The target is an N-acetyltransferase domain-containing protein from Endozoicomonas.

Target sequence: MSSPIVHKTQIRKAREIDIRPLIELCKESLLSSYGELVEAEQLHPWSEGGDIEKYVRGIWPQMLVAVAGPDLVGMLALQGNHIDIVWVSQTMRQQGIGQMLMDNAEEEVAQLCESIEVECLGPDIKTIQFYEDRGYVRKREYVDNISGVEKIVMSRTFESV

Starting nanobody, numbered sequentially along the chain: QVQLVESGGGLVQAGGSLRLSCAASGFTFPGSEYRWYRQAPGKEREWVAAIKRLSGETYYADSVKGRFTISRDNAKNTVYLQMNSLKPEDTAVYYCNVERLRFFGDSENYWGQGTQVTVSA

Backbone model:
């Protein structure tokens, strides 16, 4: 029998032991998701220059992780009511893990705020559609002043209780 | 323009109390927590306390637990540090801090100008 736990994905808060797997997931996701959307020179400080490790070490206490048995297969970074990134391992995509991460984050924020925001790259049409399917709408766009990358902020307002 | 402005510092006798305030303005995205740090002359800046902006959960350095209380008023974007049972060792410039980290983008780390607290023996 394969244990039901072997394929069961759980969402939990990140722990210090998750830091290295989180760095690896962020590296994988940067290259696979952004590699075709932005120039290599814009990616280089992040893919080669240590910025991913600096980010993860600075923000890991504010992350949710998705784990499948011993494997970290997804993550979501949440700062207040603002979701900075949501990533799922390439091998585990399209199994509802992104939806699980979003459900957990939205549930937590809804207890404290009337709305939740997300941020994504402007050219990332698949990610924009993912958020639109969850009821997010475009709020504003801007160009990141250091990297020159266009980003879109989208928001969802929760029902009044 | 993001600004953090501390106030409420001053001179106080050991055993006394002070309440510091930090008014925050200009944020489009205010981050997840407010923090207090302090720096005594000739020493490294050290963390004192933090409060989660939304949940209100609080955290303290061991050296101030039981004596200091951090709180916030989200309607005013203001964080407070109530300092009781002050000791000469608490003498420092106190800074409030907000950090906003971004993946593949501008990370932001904002500090106030600080407010002096002096505790006389």
């Amino acid at each position: 029998m394969s244990s039901p736990i072997v394929h069961k994905t759980q969402i939990r808060k990140a722990r210090e032991i998750d830091i290295r797997p989180l760095i690896e997931l962020c590296k994988e996701s940067l290259l696979s998701s952004y590699g075709e959307l932005v120039e290599a020179e814009q990616l280089h400080p992040w893919s080669e220059g240590g910025d991913i490790e600096k980010y993860v070490r600075g923000i890991w206490p504010q992350m949710l992780v998705a784990v499948a048995g011993p494997d970290l297969v997804g993550m979501l970074a949440l700062q207040g009511n603002h979701i900075d990134i949501v990533w799922v391992s390439q091998t585990m995509r399209q199994q509802g893990i992104g939806q699980m991460l979003m459900d957990n984050a939205e549930e937590e924020v809804a207890q404290l705020c009337e709305s939740i925001e997300v941020e994504c790259l402007g050219p990332d049409i698949k990610t924009i559609q993912f958020y639109e399917d969850r009821g997010y709408v475009r709020k504003r766009e801007y160009v990141d002043n250091i990297s020159g990358v266009e980003k879109i902020v989208m928001s969802r307002t929760f029902e009044s209780v | 323009q993001v600004q953090l402005v501390e106030s409420g510092g001053g001179l106080v006798q050991a055993g006394g109390s002070l309440r510091l305030s930090c008014a925050a303005s200009g944020f489009t995205f205010p981050g997840s927590e407010y923090r207090w740090y302090r720096q005594a002359p000739g020493k490294e800046r050290e963390w004192v306390a933090a409060i989660k902006r939304l949940s209100g959960e609080t955290y303290y350095a061991d050296s101030v637990k039981g004596r200091f209380t951090i709180s916030r008023d989200n309607a005013k974007n203001t964080v407070y540090l109530q300092m009781n049972s002050l000791k000469p060792e608490d003498t420092a410039v106190y800074y409030c801090n907000v950090e906003r980290l971004r993946f593949f983008g501008d990370s932001e780390n904002y500090w106030g100008q600080g407010t002096q607290v002096t505790v006389s023996a």

All structures and outcomes here are computed predictions, and none has been checked by experiment.

## Round 1: Positions 29 and 101

What does p.Phe29Tyr/p.Leu101Thr do to the binder? Phe29 in CDR1 rests on target His82, while Leu101 in CDR3 lies against target Tyr55, Gly58 and Ile59 and makes a backbone hydrogen bond to Gln79.

The variant is inferior by the score to the starting design, which remains the running best. No reliable pose emerges. Both replacements add a hydroxyl that may be costly to bury, but neither can be singled out.

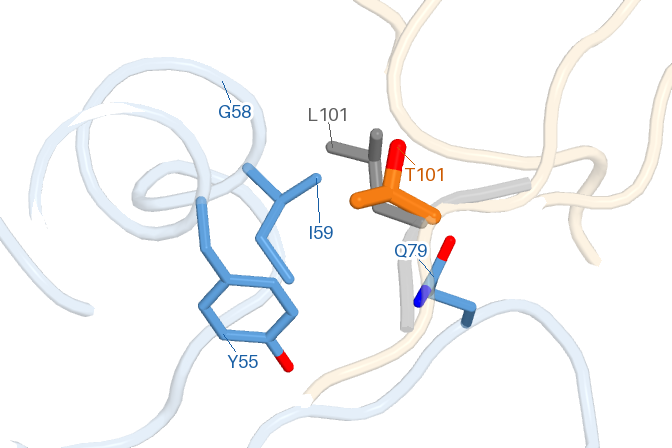
Binder p.Leu101Thr beside target Tyr55, Ile59 and Gln79, with the old side chain gray, the new one orange and target residues blue. Throughout, dashed lines are the polar contacts of just the one model drawn; the discussion ignores those that don't recur across predictions.

## Round 2: Position 104

How does p.Phe104Val fare? The binder's CDR3 ring sits among target Leu30, Tyr34, Val38, Gln42, Leu43 and Trp46, with a backbone hydrogen bond to Lys151.

By the score it is far inferior, and the binder cannot be placed with confidence. In this design, valine is probably too small for the largely hydrophobic patch.

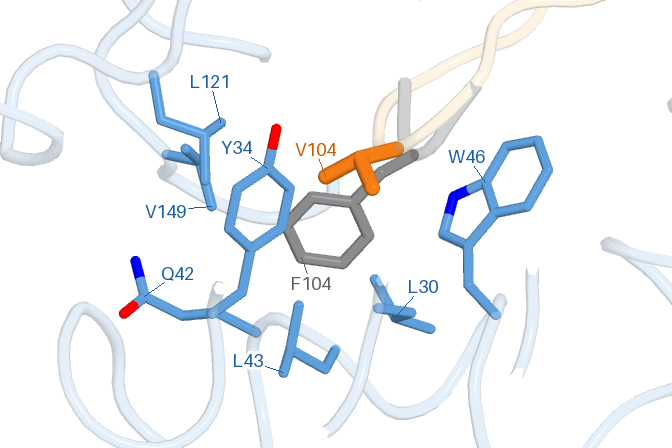
Binder p.Phe104Val among target Leu30, Tyr34, Leu43 and Trp46.

## Round 3: Positions 32 and 103

What follows from p.Ser32Pro/p.Phe103Leu? Binder Ser32 in CDR1 hydrogen-bonds to target Gln62 and touches Gln79. Phe103 in CDR3 contacts target Cys26, Leu30, Trp46, Ile52, Tyr55, Ile85 and Trp87, with a backbone hydrogen bond to Asp84.

The pair is inferior by the score, with an uncertain pose. Proline removes a hydroxyl and leucine offers less surface than a ring, so either could be responsible.

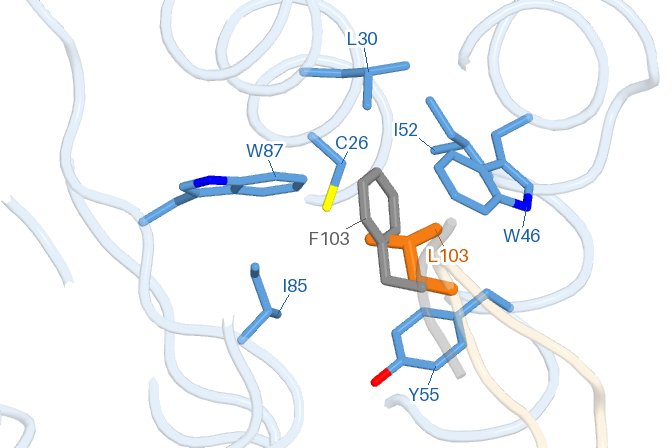
Binder p.Phe103Leu among target Leu30, Trp46, Tyr55 and Trp87.

## Round 4: Position 54

What happens with p.Leu54Phe? This CDR2 leucine touches target Gly80, Asn81, Leu112 and Cys113.

The replacement is superior by the score and gives a new running best. The binder shifts, putting Phe54 on target Pro61 and Gln62. Binder Thr28 now meets target Gly80, binder Pro30 and Arg100 meet target Gln79, and binder Leu101 leaves target Gly58. Aromatic rings stack well on proline, though the gain may come from the whole rearrangement.

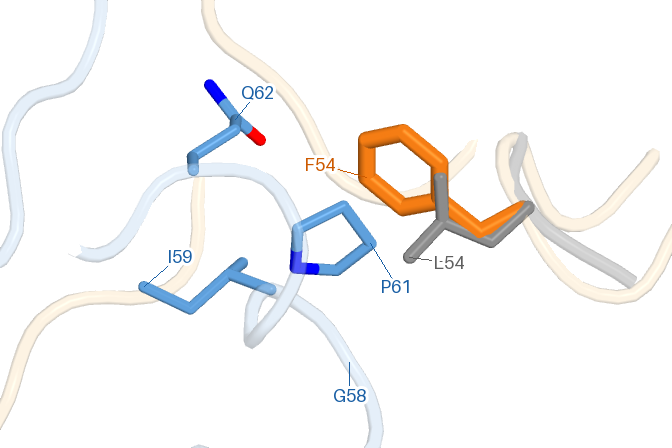
Binder p.Leu54Phe near target Pro61 and Gln62, with the old binder laid onto the new pose.

## Round 5: Positions 54 and 106

Where does p.Phe54Pro/p.Asp106Glu lead? Binder Phe54 covers target Pro61 and Gln62, and Asp106 in CDR3 touches target Ile146.

The result is inferior by the score. Pro54 meets target Trp60 and Pro61, while Glu106 hydrogen-bonds to target Asp144 and Asn145 and touches Ile146. Losses elsewhere may outweigh these bonds: binder Thr28 leaves target Gly80, and binder Arg100 loses target Gln79 and a salt bridge to Asp84.

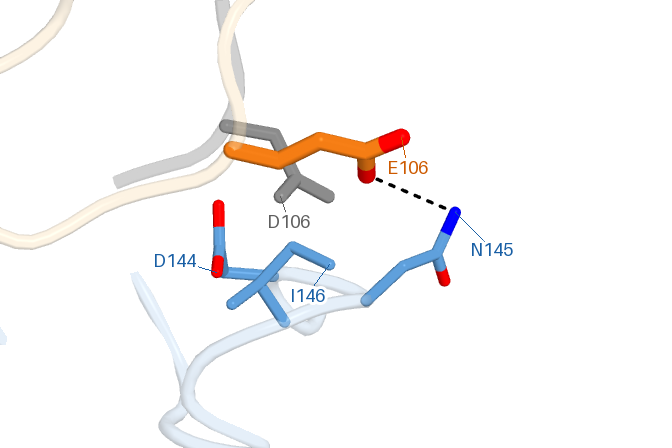
Binder p.Asp106Glu beside target Asp144, Asn145 and Ile146.

## Round 6: Positions 27 and 28

How does CDR1 respond to p.Phe27Met/p.Thr28Asn? Phe27 leans on target Leu112 and Cys113, and Thr28 on target Gly80.

This variant proves far inferior by the score and has no dependable pose. Trading a rigid ring for a flexible chain, and threonine for a more polar amide, may loosen the packing.

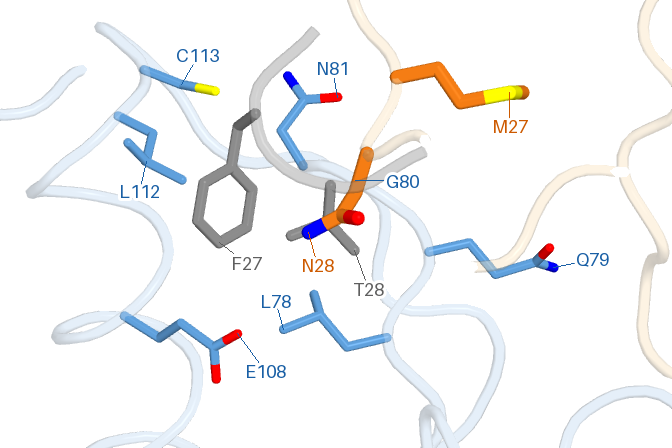
Binder p.Phe27Met/p.Thr28Asn near target Gly80, Leu112 and Cys113.

## Round 7: Positions 52 and 105

What comes of p.Lys52Phe/p.Gly105Asp? Lys52 in CDR2 has no consistent partner, and Gly105 in CDR3 only grazes target Trp46, Asp144, Ile146 and Lys151.

Superior by the score, the pair joins the running best. Phe52 lies on target Lys54, Arg57 and Gly58. Asp105 forms a salt bridge with target Lys151 and a hydrogen bond with Tyr142, despite the nearby acids Glu119 and Asp144. Binder Glu33 and Glu57 gain salt bridges to target Lys54 and Arg57 respectively, although binder Arg35 also nears that lysine, and binder Thr28 and Arg100 lose contacts. Both replacements plausibly improve the charge match, and their shares cannot be separated.

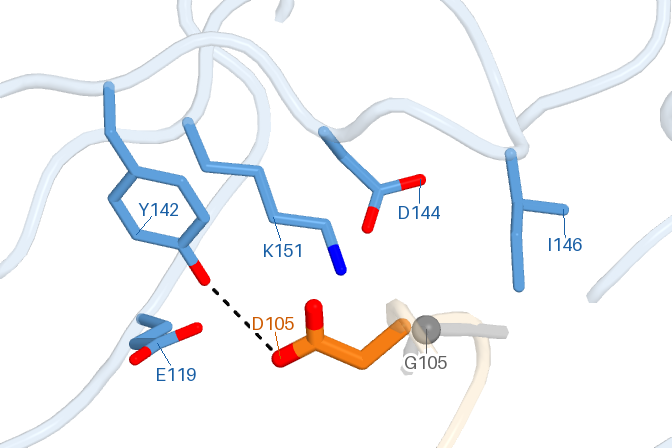
Binder p.Gly105Asp among target Glu119, Tyr142, Asp144 and Lys151.

## Round 8: Positions 99 and 106

What is the effect of p.Glu99Phe/p.Asp106Thr? Glu99 in CDR3 forms a salt bridge with target Lys54. Binder Asp106 nestles against target Asp144, Asn145 and Ile146, hydrogen-bonding along that stretch.

The design is far inferior by the score, and its placement is unresolved. Losing the salt bridge, disturbing the hydrogen bonds, or both could explain this.

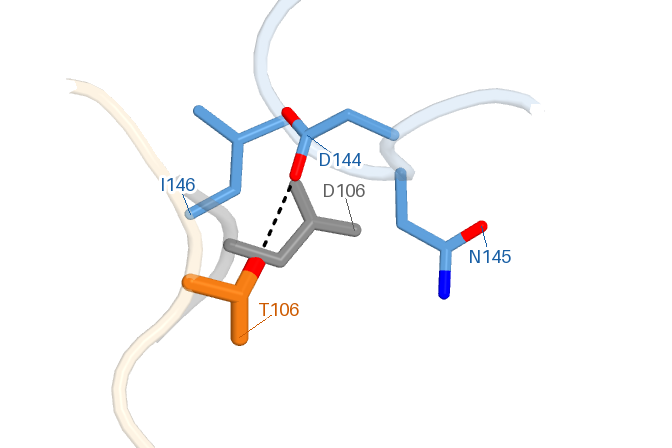
Binder p.Asp106Thr beside target Asp144, Asn145 and Ile146.

## Round 9: Positions 101 and 104

How does p.Leu101Phe/p.Phe104Ser compare with the running best? Binder Leu101 touches target Gly58 and Ile59, while binder Phe104 covers target Leu30, Tyr34, Val38, Leu43 and Trp46.

It comes out far inferior by the score, without a trustworthy pose. Small, polar serine seems a poor match for the hydrophobic patch, and a ring at 101 may crowd the target helix.

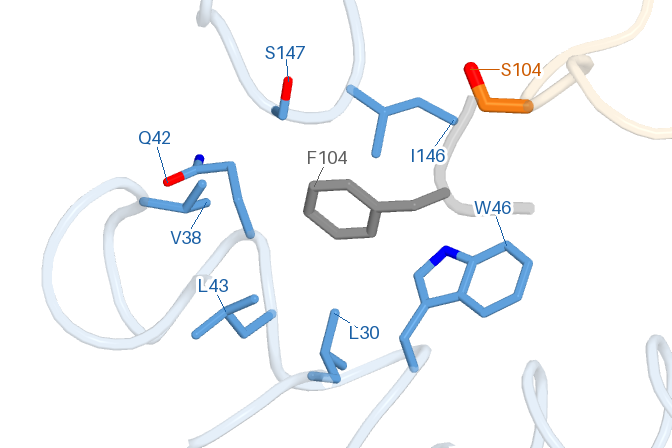
Binder p.Phe104Ser near target Leu30, Leu43 and Trp46, with the variant laid onto the earlier pose.

## Round 10: Position 104

What does p.Phe104Pro change? The binder's ring spans the same patch, from target Leu30 to Trp46, with a backbone hydrogen bond to Lys151.

Proline is far inferior by the score. It keeps that bond and touches target Leu30 and Tyr34, but no longer reaches Val38, Leu43 or Trp46. The lost hydrophobic coverage is a likely cause.

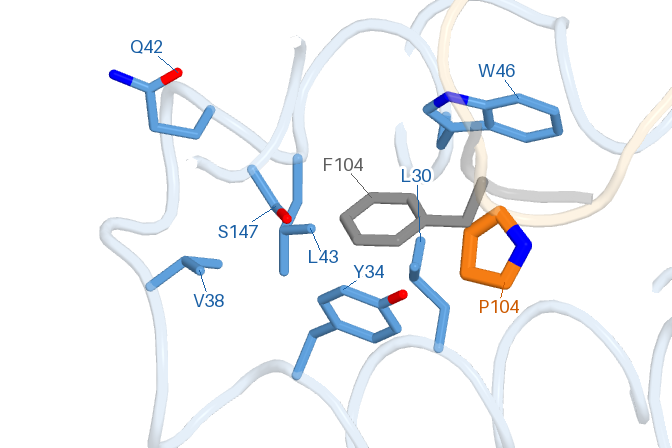
Binder p.Phe104Pro among target Leu30, Tyr34, Val38 and Trp46.

## Round 11: Positions 59 and 104

How does p.Tyr59Asp/p.Phe104Ile turn out? Tyr59 in CDR2 just brushes target Arg57, while binder Phe104 occupies the patch around target Tyr34 and Trp46.

By the score, the combination is far inferior. No convincing pose is available to explain why. Isoleucine may fit the patch poorly, but an effect of the new aspartate cannot be excluded.

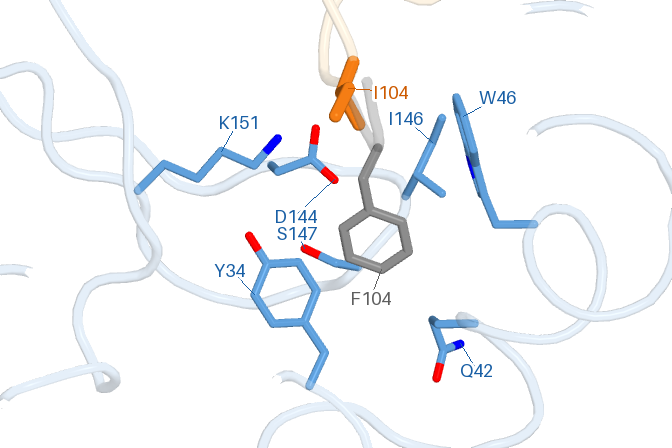
Binder p.Phe104Ile near target Tyr34, Trp46 and Lys151, with the variant laid onto the earlier pose.

## Round 12: Positions 101 and 104

What results from p.Leu101Ile/p.Phe104Leu? Binder Leu101 rests on target Gly58 and Ile59, and binder Phe104 on the patch that includes target Leu30 and Val38.

The variant is inferior by the score. Ile101 touches target Tyr55 and Ile59. Leu104 meets target Tyr34, Leu43, Trp46 and Val149 but misses Leu30 and Val38, and binder Arg102 loses a hydrogen bond to target His82. Both positions stay hydrophobic and keep their backbone bonds, suggesting that shape matters too.

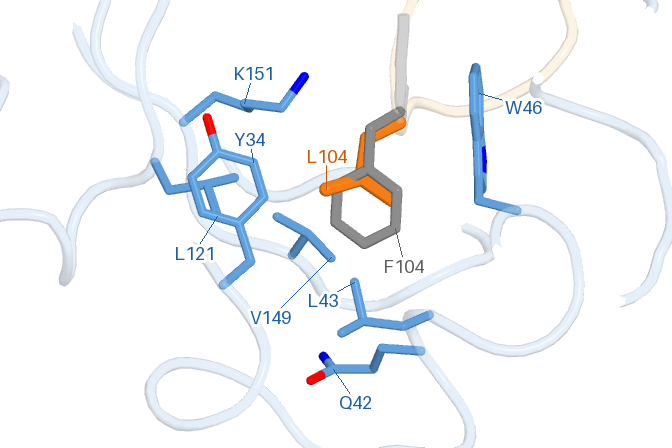
Binder p.Phe104Leu among target Tyr34, Leu43, Trp46 and Val149.

## Round 13: Positions 106 and 107

What does p.Asp106Ser/p.Ser107Phe do in CDR3? Asp106 hydrogen-bonds along target Asp144 to Ile146, while binder Ser107 makes no lasting contact.

The outcome is far inferior by the score. Ser106 bonds only to target Asp144, and Phe107 reaches target Trp46, Asp51, Lys54 and Tyr55. Binder Phe52, Phe54 and Phe103 gain contacts, but Gly31 loses its backbone bond to target Gln79, and binder Glu33 its salt bridge. The added packing apparently fails to repay the lost polar interactions.

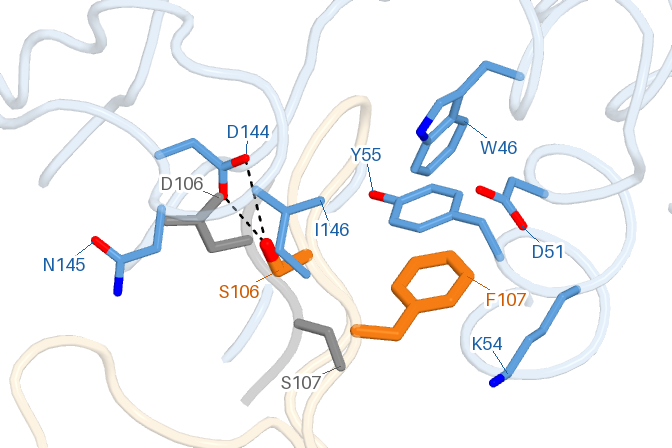
Binder p.Asp106Ser/p.Ser107Phe with target Trp46, Lys54, Tyr55 and Asp144.

## Round 14: Positions 57 and 106

How does the design take p.Glu57Lys/p.Asp106Gln? Glu57 in CDR2 pairs with target Arg57, and binder Asp106 holds target Asp144 to Ile146.

It is far inferior by the score, leaving the pose in doubt. Lysine would face a like charge, and glutamine may be too long to reproduce the aspartate's bonds.

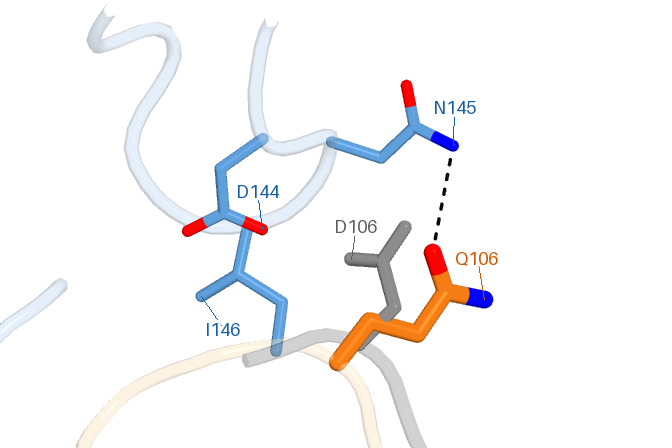
Binder p.Asp106Gln beside target Asp144, Asn145 and Ile146.

## Round 15: Positions 55 and 103

What happens under p.Ser55Tyr/p.Phe103Lys? Ser55 in CDR2 hydrogen-bonds to the backbone of target Arg57 and touches Trp60 and Pro61. Binder Phe103 sits among target Cys26, Leu30, Trp46, Tyr55, Ile85 and Trp87.

Together they are far inferior by the score, and no clear arrangement is found. Burying a charge in that hydrophobic pocket is probably costly, and tyrosine may be too bulky at 55.

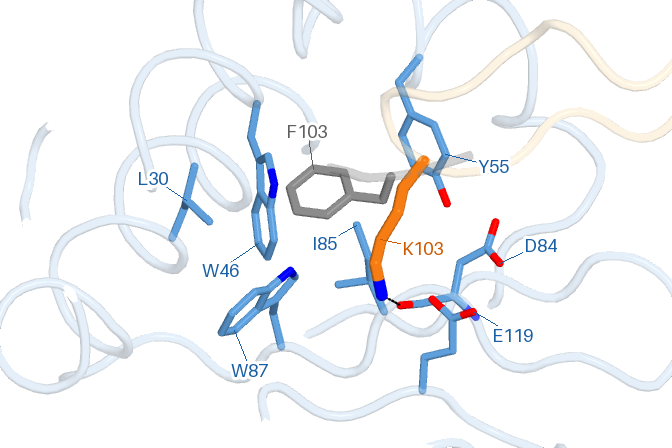
Binder p.Phe103Lys among target Leu30, Trp46, Tyr55 and Trp87.

## Round 16: Positions 54 and 102

Where does p.Phe54Leu/p.Arg102Lys leave the design? Binder Phe54 touches target Ile59, Pro61 and Gln62. Arg102 in CDR3 hydrogen-bonds to target His82 and forms salt bridges with Asp84 and Glu119.

This pair is superior by the score and is carried forward. Leu54 keeps the ring's partners, so the shifted pose seems not to need phenylalanine. Lys102 only skims target Trp46, Tyr55, Glu119 and Tyr142. Binder Phe104 gains target Gln42, while binder Asp106 loses its bond to the backbone of target Asn145. These contacts do not explain the gain.

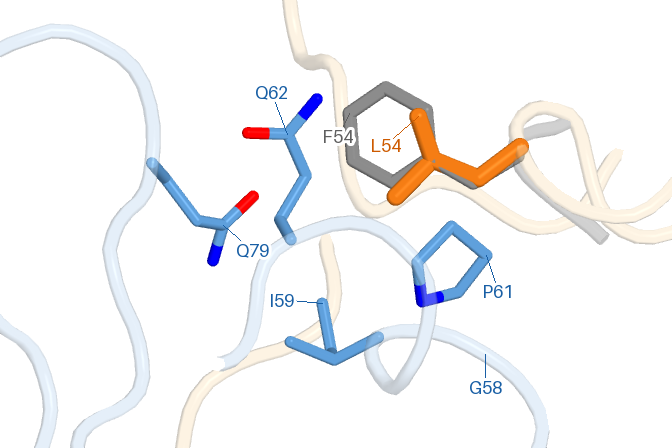
Binder p.Phe54Leu beside target Ile59, Pro61 and Gln62.

## Round 17: Positions 103 and 104

What comes of p.Phe103Trp/p.Phe104Val? Binder Phe103 contacts target Leu30, Trp46, Tyr55, Ile85 and Trp87. Binder Phe104 covers its usual patch, here extending to target Leu121 and Val149.

The variant is superior by the score and becomes the running best. Trp103 leaves target Trp87 but adds Cys26, Ile52 and a backbone hydrogen bond to Lys151. Val104 retains target Leu30, Tyr34, Trp46 and its own backbone bond to Lys151. Valine alone was far inferior in round 2, so the larger neighbour may compensate for it, although the replacements adopted since then could also matter.

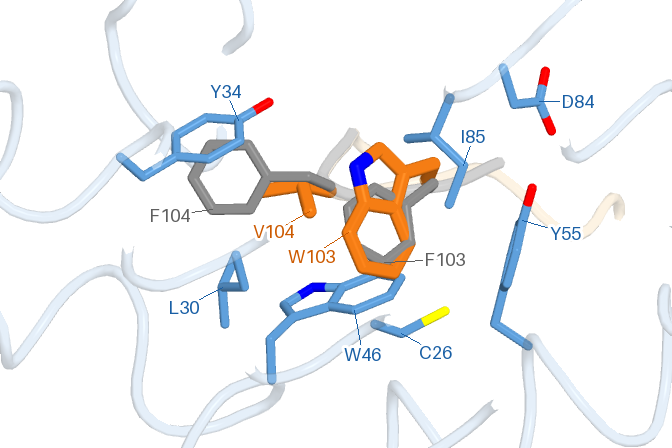
Binder p.Phe103Trp/p.Phe104Val among target Cys26, Leu30, Tyr34, Trp46 and Tyr55.

## What the predictions favor

The overall best is the design from round 17, far superior by the score to the start and with a confidently predicted interface. It carries p.Lys52Phe/p.Arg102Lys/p.Phe103Trp/p.Phe104Val/p.Gly105Asp, with position 54 back at leucine.

Final sequence: QVQLVESGGGLVQAGGSLRLSCAASGFTFPGSEYRWYRQAPGKEREWVAAIFRLSGETYYADSVKGRFTISRDNAKNTVYLQMNSLKPEDTAVYYCNVERLKWVDDSENYWGQGTQVTVSA

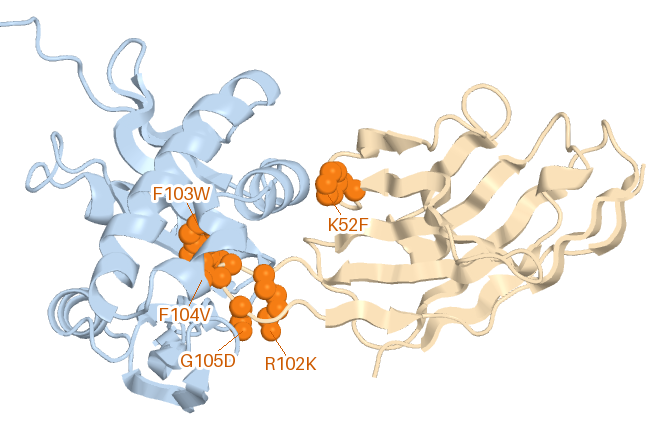
The whole final complex, with the target pale blue, the binder pale orange and side chains that differ from the start as orange spheres.

The predictions favor a hydrophobic CDR3 tip against target Leu30, Tyr34, Trp46, Tyr55 and Ile85. Binder position 103 does best with a large aromatic, and 104 should be chosen with it: phenylalanine is preferred beside Phe103, while valine succeeds only in the design with Trp103. Leucine remains the preferred residue at 101, against the target helix carrying Gly58.

Beside that tip, they favor aspartate at binder 105, facing target Lys151 and Tyr142, and at binder 106, along target Asp144 to Ile146. Every variant that replaces Asp106 is inferior, though each also carries another replacement. Around target Lys54 and Arg57, the favored binder offers a ring at 52 and acids at 33, 57 and 99, with leucine or phenylalanine at 54 covering target Pro61. The salt bridges of binder Arg102 appear dispensable.

Mostly on the evidence of paired replacements, the predictions argue against polar or charged residues at 103 and 104, proline at 104, removing the acids that face the target's basic residues, and adding bulk at the expense of established hydrogen bonds.